Designing a minibinder against a DUF4174 domain-containing protein from Sphingobacteriaceae

Target sequence: MNKLTLSILILIFSTLQSSAQQNNKREIWLFTPDADNASFITQKSALTDAAGLNERDLIVHEVVGVKANQTKFKKYKAAAKTFTFILIGKDGGEKLRSNQPISKEKLYRTVDDMPMRKSEMKRQKP

Starting binder sequence: DEFDEILDIVAKASKSKKFKKLRRRLRIYIDLYRQLAEQAGGDEDDEGLRFMERAFREAAKQLKKNKKNPKKIEKAIEKFFKATDN

Co-folded model of the target and the binder:
């Protein structure tokens, strides 16, 4: 019985894929029935810290208007009549969902508590 | 290798759309773990990496123990993703 395969073979396959793919992103999805929605506007103001978002590999997707985006609203189960915030981790799992704005502090705390994020920060620390 | 063994157990447990999605998520996690382990270069004090490694070992143990039981396999994978929370 093999134990968990040690890193050499696995690392070789990983390097073949790394440069062409952006699977290393944590995704924020903002859904709103219209651009003038107050929660959507408030949420965008909390996401203006480009350096903090980039440090955490966070990218923001904005989905405005239900009629033009029916497939995405359905796929993410976003309510048609209200703002929806969704955070998806690097593992593809939904980490946060809210019909109200998520503060920058809560967002960053959620990401910074992830085991993978803790390892990433160790690689970044002087 | 054990990553291939675990993915095979999941593939053989069920052909359902749910299990195809679970297997795909597990493969994504394996790829991310590999990238991070490469960057760590064997750093034994990397607590995040050690935690993910321990969680992975526990999940592998449960999958091997229950390879004929799709419901237990599903539960073990879901528990693993909840515990690692990445």
């Amino acid at each position: 019985m093999n134990k968990l395969t040690l890193s050499i073979l696995i690392l070789i396959f990983s390097t073949l894929q790394s440069s062409a793919q952006q699977n290393n992103k944590r995704e924020i999805w903002l859904f709103t029935p219209d651009a003038d929605n107050a929660s959507f506007i408030t949420q965008k103001s909390a996401l203006t810290d480009a350096a903090g978002l980039n440090e955490r590999d966070l990218i923001v997707h904005e989905v405005v208007g239900v009629k033009a985006n029916q497939t995405k609203f359905k796929k993410y189960k976003a309510a048609a009549k209200t703002f929806t915030f969704i955070l998806i981790g690097k593992d593809g799992g939904e980490k946060l969902r809210s019909n109200q704005p998520i503060s920058k502090e809560k967002l960053y705390r959620t990401v910074d508590d992830m085991p993978m994020r803790k390892s990433e920060m160790k690689r970044q620390k002087p | 290798d054990e990553f291939d063994e675990i993915l095979d157990i999941v593939a053989k447990a069920s052909k359902s759309k749910k299990f195809k999605k679970l297997r795909r998520r597990l493969r994504i996690y394996i790829d991310l773990y590999r990238q991070l382990a490469e960057q760590a270069g064997g750093d034994e004090d990397d607590e995040g990496l050690r935690f993910m490694e321990r969680a992975f070992r526990e999940a592998a143990k449960q999958l091997k123990k229950n390879k004929k039981n799709p419901k237990k396999i599903e539960k073990a994978i879901e528990k693993f993703f909840k515990a690692t929370d990445n």

All structures and binding effects described here are computed predictions, and none has been measured in a laboratory.

1. How would you characterise the binding outcome of mutating the binder's Glu2 to Ser and Arg34 to Ile? Predicted binding is about unchanged. Position 2, in helix 1, makes no lasting target contact with either side chain. In helix 2, Arg34 rests against target Ile10, whereas the new isoleucine finds no steady partner and the binder shifts its pose. That contact therefore seems dispensable. The starting design remains the template, the best design so far and the basis for the next variant.

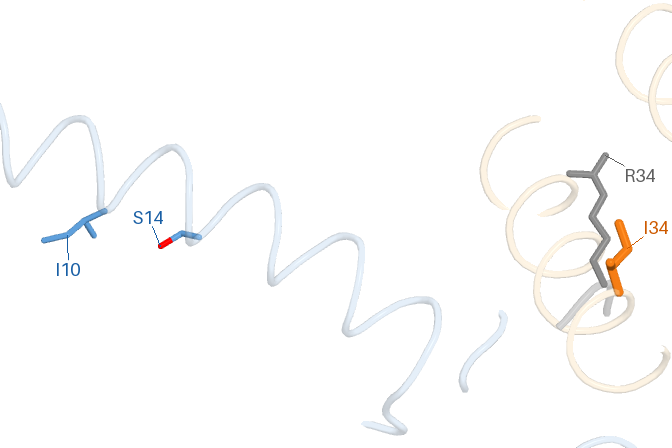
Arg34 to Ile near target Ile10 and Ser14, with the old side chain in gray, the new one in orange and target residues in blue. These views use one predicted model apiece and draw its polar contacts as dashes; only those that persist from model to model count as bonds in the text.

2. Would you regret ordering the variant with Gln35 to Phe and Met52 to Gln? Probably, as predicted binding gets much worse. In helix 2, phenylalanine cannot replace the hydrogen bond from Gln35 to target Asn24. In helix 3, Met52 lies against target Pro115 and Met116, while the more polar glutamine keeps only Met116. Either loss could matter, and a new contact between binder Tyr29 and target Met116 does not make up the difference. Both mutations are dropped.

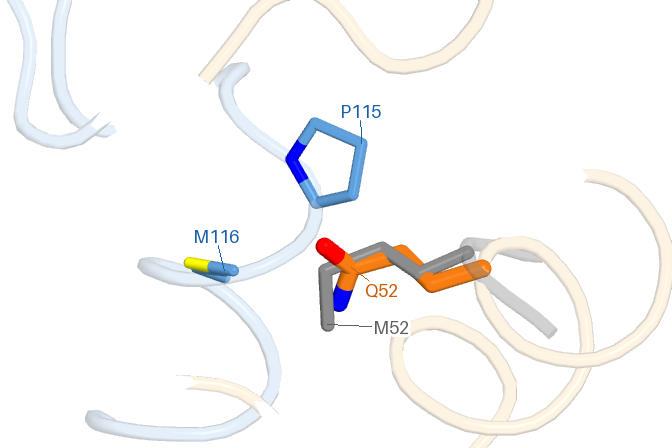
Met52 to Gln beside target Pro115 and Met116.

3. How would Asp46 to Asn change the binder's engagement with the target? It is predicted to weaken engagement greatly. From a binder loop, Asp46 hydrogen-bonds to target Ser119, touches Lys122 and forms a salt bridge with Arg123. With asparagine, the binder has no reliable placement. The two side chains are nearly the same size, so the negative charge is probably what this basic patch needs. The template keeps Asp46.

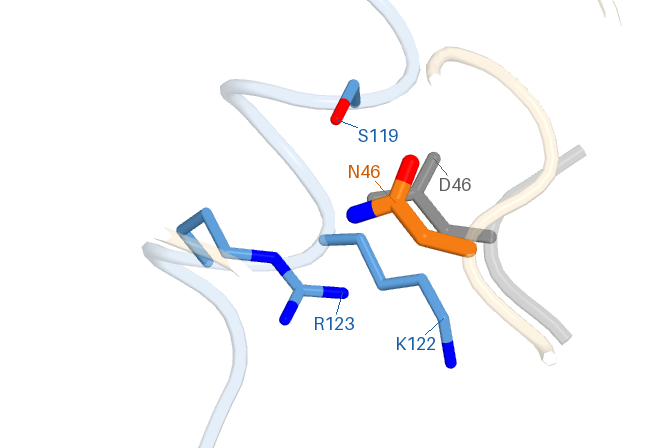
Asp46 to Asn, laid onto the template's pose, with target Ser119, Lys122 and Arg123.

4. What is the binding outcome of Leu32 to Phe with Asn86 to Gln? Binding is predicted to be severely impaired. Leu32, in helix 2, nestles against target Asn24, Lys90 and Met116. Asn86, the binder's last residue, makes hydrogen bonds with target Lys90, Asp91 and Met116. Both replacements are larger and might fit poorly, but the variant's pose is too uncertain to show which is responsible. Neither is kept.

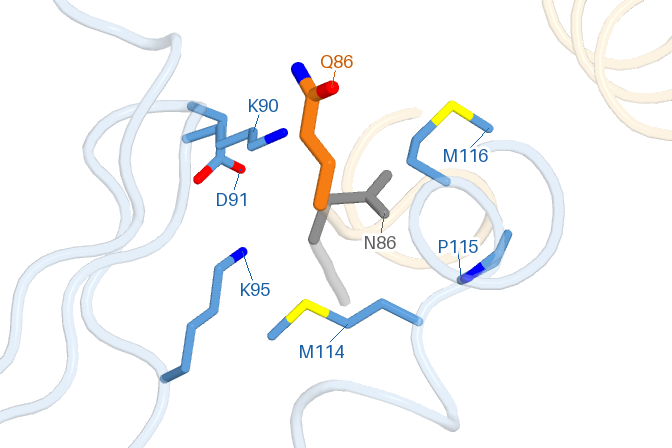
Asn86 to Gln among target Lys90, Asp91, Lys95 and Met116.

5. Is Thr84 to Asn a mutation you would regret ordering? No, it improves predicted binding. Thr84, in helix 4, only grazes target Pro115, and asparagine brushes both Pro115 and Asp91. A polar amide is a reasonable neighbour for an aspartate, but such faint contacts do not explain the gain. This variant becomes the template.

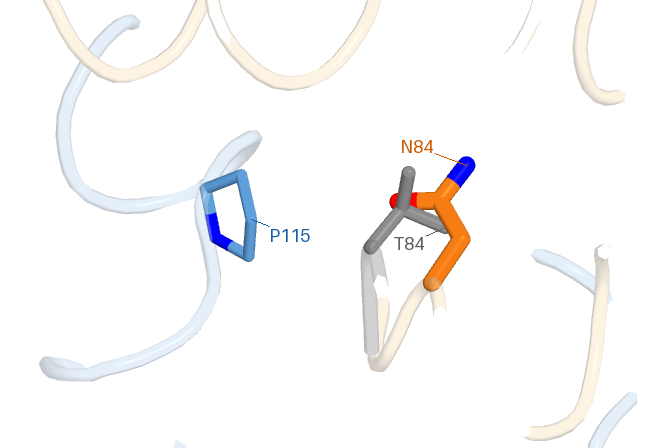
Thr84 to Asn next to target Pro115.

6. What would Glu2 to Ile with Asp31 to Asn do to engagement? It strengthens predicted engagement. Neither position, in helices 1 and 2 respectively, holds a steady target contact before or after. Elsewhere, binder Tyr29, Ala40 and Asp85 gain contacts with target Met116, Arg123 and Met114, in that order. Binder Arg25 loses its hydrogen bond to the backbone of target Asp91, and binder Leu36 and Met52 lose touch with target Met116 and Pro115, respectively. Removing two negative charges may act indirectly, though neither mutation can be credited alone. Both enter the template.

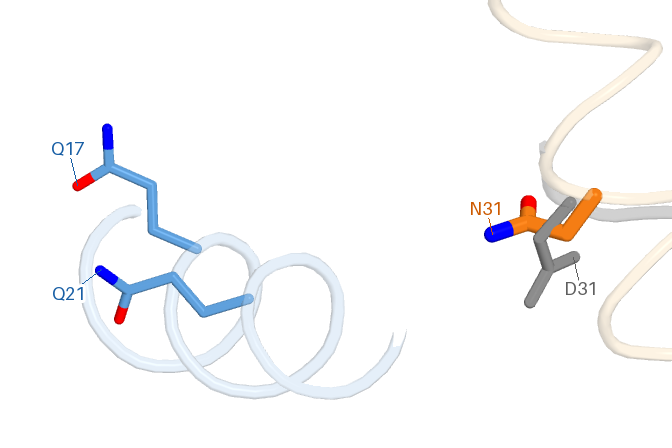
Asp31 to Asn, shown with target Gln17 and Gln21.

7. How would you describe binding after Leu32 to Met? It is predicted to be impaired. Leu32 sits against target Lys90 and Met116. Methionine keeps both and reaches Asp91 too, while binder Met52 regains target Pro115. The added contacts do not account for a decline, although compact, branched leucine may fit this spot better than a flexible chain. Leu32 stays.

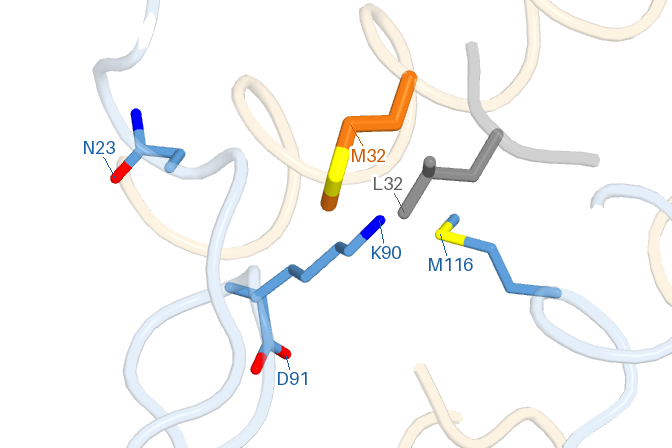
Leu32 to Met among target Asn23, Lys90, Asp91 and Met116.

8. Would ordering Arg25 to Phe with Asn86 to Gly be cause for regret? Probably, since predicted binding falls sharply. Arg25, in helix 2, forms a salt bridge with target Asp91, despite lying near the positive Lys95. Asn86 now hydrogen-bonds with target Arg26, Lys90 and Asp91. Phenylalanine has no charge and glycine no side chain, and the variant finds no dependable pose. The lost salt bridge is a plausible cause, but the two effects cannot be separated. The template is unchanged.

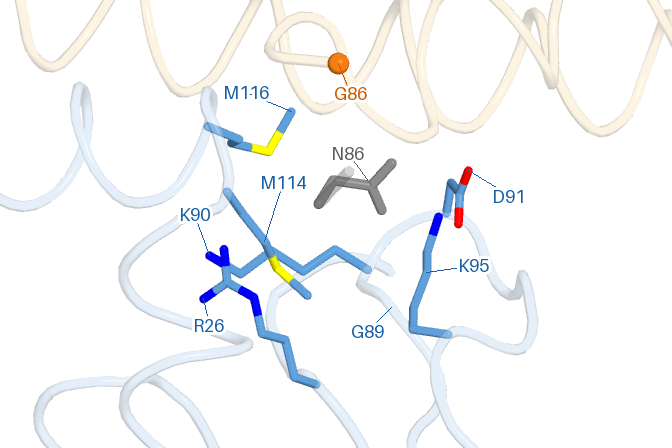
Asn86 to Gly, laid onto the template's pose, near target Arg26, Lys90, Asp91 and Met116.

9. How would Gly48 to Trp with Asp85 to Ile alter engagement? The prediction is far weaker engagement, with no trustworthy placement of the binder. Gly48, in helix 3, skims target Pro115, Lys118 and Ser119, where tryptophan may have too little room. Asp85, in helix 4, forms a salt bridge with target Lys95 and touches Met114, and isoleucine cannot supply that charge. Crowding, charge loss or both could be responsible. Neither mutation goes forward.

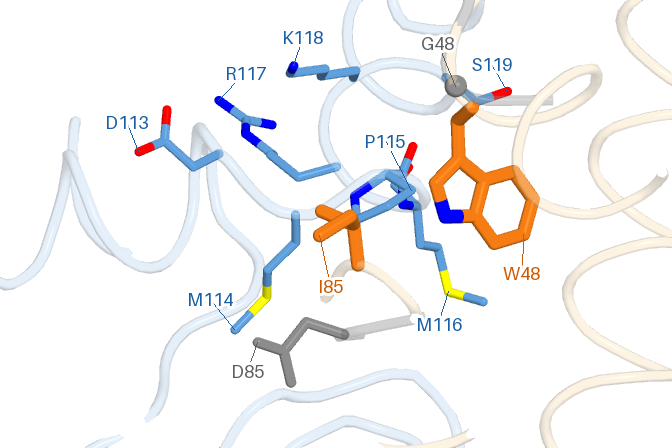
Gly48 to Trp and Asp85 to Ile, laid onto the template's pose, near target Met114, Pro115, Lys118 and Ser119.

10. How does binding fare with Asp46 to Pro and Asn86 to Tyr? It is predicted to suffer badly, and the pose is again unresolved. Proline removes the carboxylate facing target Ser119 and Arg123 and constrains the binder's loop. Tyrosine puts a large ring where Asn86 meets target Lys90 and Asp91. Given the earlier result with asparagine at 46, losing that charge could be enough, so little can be concluded about tyrosine. Both are discarded.

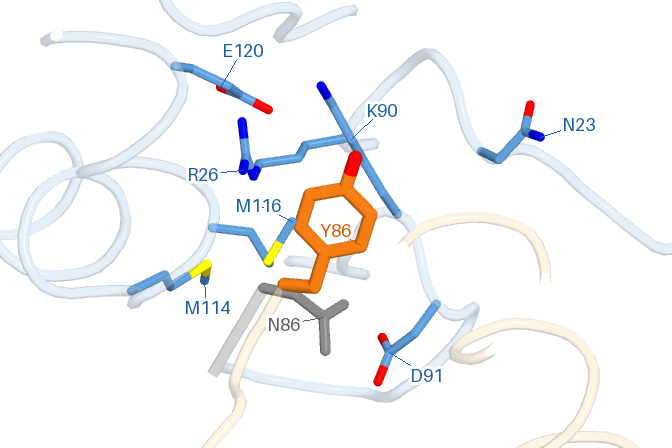
Asn86 to Tyr near target Arg26, Lys90, Asp91 and Met116.

11. Would you be sorry to have ordered Asp85 to Asn? Probably, because predicted binding gets worse. The salt bridge to target Lys95 gives way to glancing contacts with Lys95, Met114 and Pro115, and neighbouring binder Asn86 loses several hydrogen bonds. Binder Arg25 and Leu36 recover contacts with the target's Asp91 backbone and Met116, respectively, without offsetting this. A negative charge near Lys95 appears to help, and the template retains Asp85.

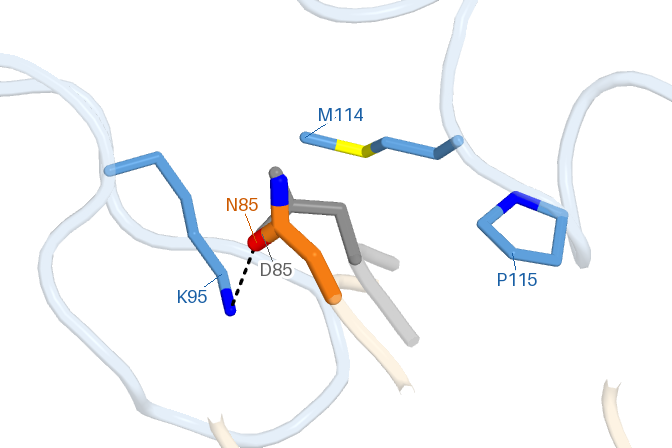
Asp85 to Asn beside target Lys95, Met114 and Pro115.

12. What does Tyr29 to Arg do to engagement with the target? It leaves predicted engagement about the same. This helix 2 position trades a contact with target Met116 for a salt bridge to Asp91, which also brings its positive charge near target Lys95. Binder Asn86 gains a hydrogen bond to that lysine but loses several to target Lys90 and Asp91. The gains and losses seem to cancel, and Tyr29 is retained.

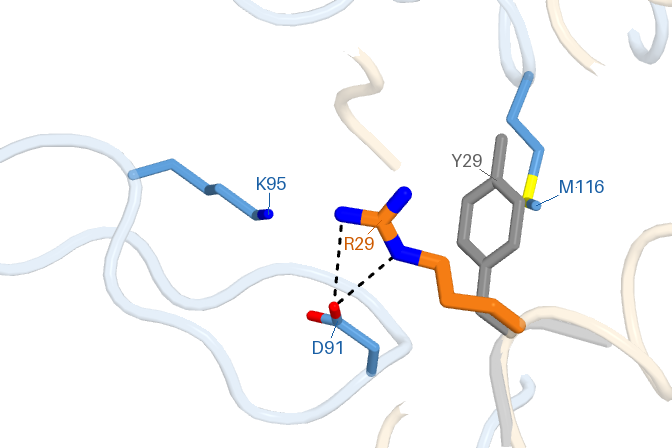
Tyr29 to Arg with target Asp91, Lys95 and Met116.

13. How would you characterise the effect of Asp43 to Ser on binding? Little change is predicted. Asp43, in the same loop as Asp46, forms salt bridges with target Lys122 and Arg123. Serine makes no lasting contact, and binder Ala40 also loses Arg123. However, binder Asp45 now pairs with target Lys122, which suggests that a nearby acid can cover for this one. The template keeps Asp43.

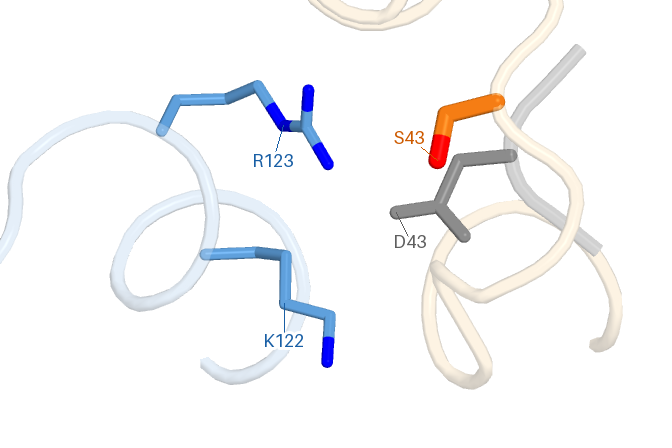
Asp43 to Ser facing target Lys122 and Arg123.

14. Is Leu36 to Phe an order you would regret? Probably, for predicted binding is much worse. Leu36, in helix 2, lies along target Ser119 and Glu120, whereas phenylalanine meets Met116, Ser119 and Arg123. Binder Arg25 loses its salt bridge to target Asp91, binder Tyr29 leaves target Met116, and binder Asp85 comes close to the like charge of target Asp91. The bulkier ring may disturb how the whole helix is seated. Leu36 stays.

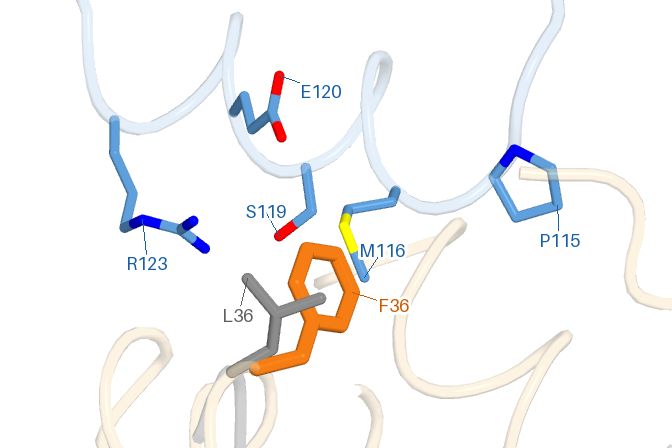
Leu36 to Phe, with the template laid onto the variant's pose, near target Met116, Ser119, Glu120 and Arg123.

15. How would Asn86 to His affect engagement? It is predicted to strengthen it. Histidine gives up the asparagine's hydrogen bonds with target Arg26, Lys90 and Asp91, and only lightly touches Asp113, Met114 and Pro115. Binder Met52 regains target Pro115, and binder Asp85 leaves target Met114 to lie against Lys95. These adjustments may help, though the contacts give no clear explanation. The Asn86 network seems unnecessary, so its loss need not explain the earlier double mutants at this position. His86 joins the template.

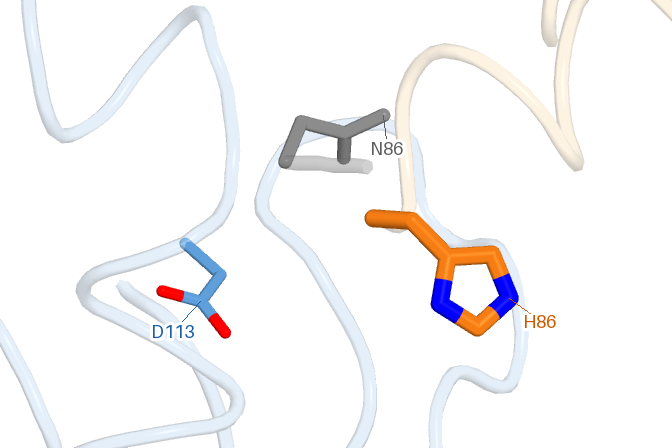
Asn86 to His, with the previous template laid onto the variant's pose, near target Asp113.

16. What binding outcome follows from Asp85 to Glu? Binding is predicted to be essentially unchanged. Aspartate rests against target Lys95 in a salt bridge, while the longer glutamate only brushes Lys95 and Met114. Since neutral asparagine fared worse on an earlier template, having a negative charge nearby may matter more than its exact geometry. Asp85 remains.

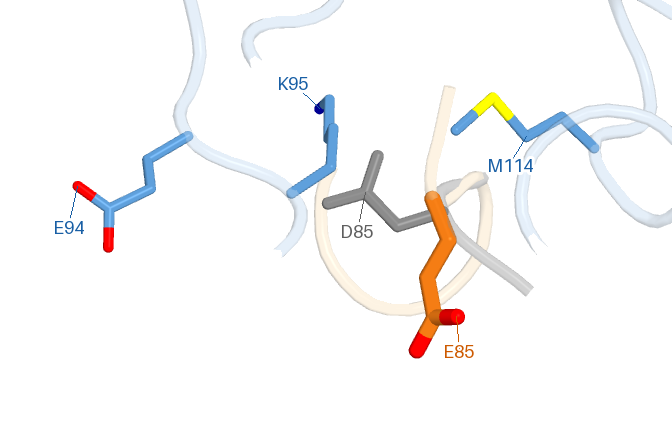
Asp85 to Glu near target Glu94, Lys95 and Met114.

17. Would you regret ordering Met52 to Ile? Probably, as predicted binding drops steeply. Isoleucine still touches target Pro115 and Met116, but the pose shifts, and binder Leu36 and Ala40 lose target Ser119 and Arg123, respectively. Hydrophobicity alone appears insufficient here: a side chain that branches near the backbone may not settle into the space as methionine does. The template keeps Met52.

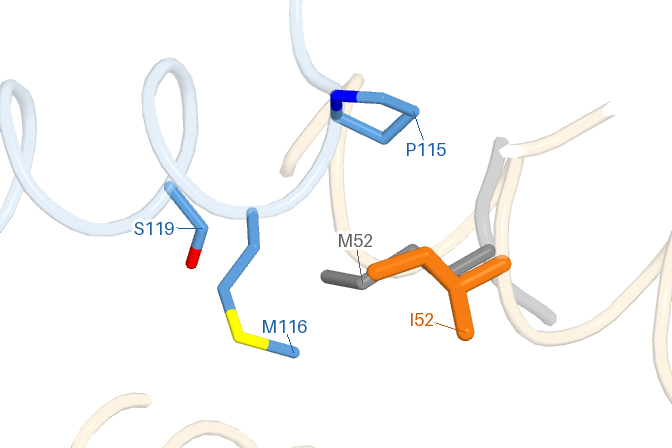
Met52 to Ile against target Pro115, Met116 and Ser119.

The best design overall is variant 15, which carries Glu2 to Ile, Asp31 to Asn, Thr84 to Asn and Asn86 to His. Its interface is modelled with confidence, and its predicted binding is far better than that of the starting design.

Final binder sequence: DIFDEILDIVAKASKSKKFKKLRRRLRIYINLYRQLAEQAGGDEDDEGLRFMERAFREAAKQLKKNKKNPKKIEKAIEKFFKANDH

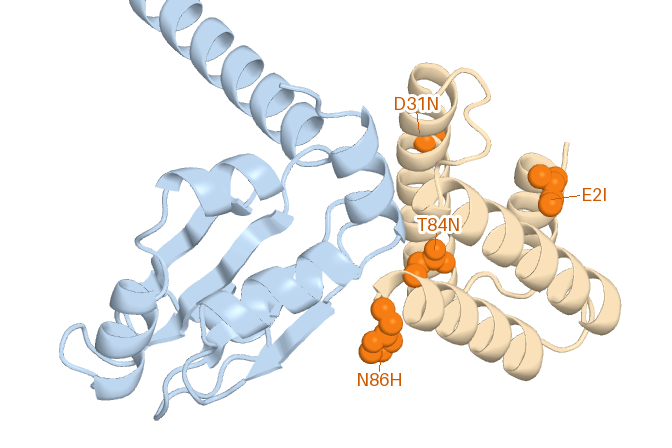
The whole final complex, with the target in pale blue, the binder in pale orange and side chains that differ from the start as orange spheres.

For this target, the predictions favor acidic side chains facing its basic residues. Binder Asp46, against target Ser119, Lys122 and Arg123, is the clearest case, while nearby Asp43 is replaceable. Binder position 85 does best with Asp or Glu near target Lys95. Binder Arg25 supplies the opposite pairing, with target Asp91, though its value is never tested alone.

Between these charges, the predictions favor closely fitted hydrophobic side chains: binder Met52 on target Pro115 and Met116, Leu32 on target Lys90 and Met116, and Leu36 along target Ser119 and Glu120. Binder Phe51 also covers target Pro115 but is untested. At the edges, they favor Asn84, His86 and the pairing of Ile2 with Asn31, none of which makes a firm target contact. They argue against neutralising binder positions 46 or 85, and against Met at 32, Phe at 36 or Ile at 52, even though those side chains touch as much of the target as the ones they replace, or more.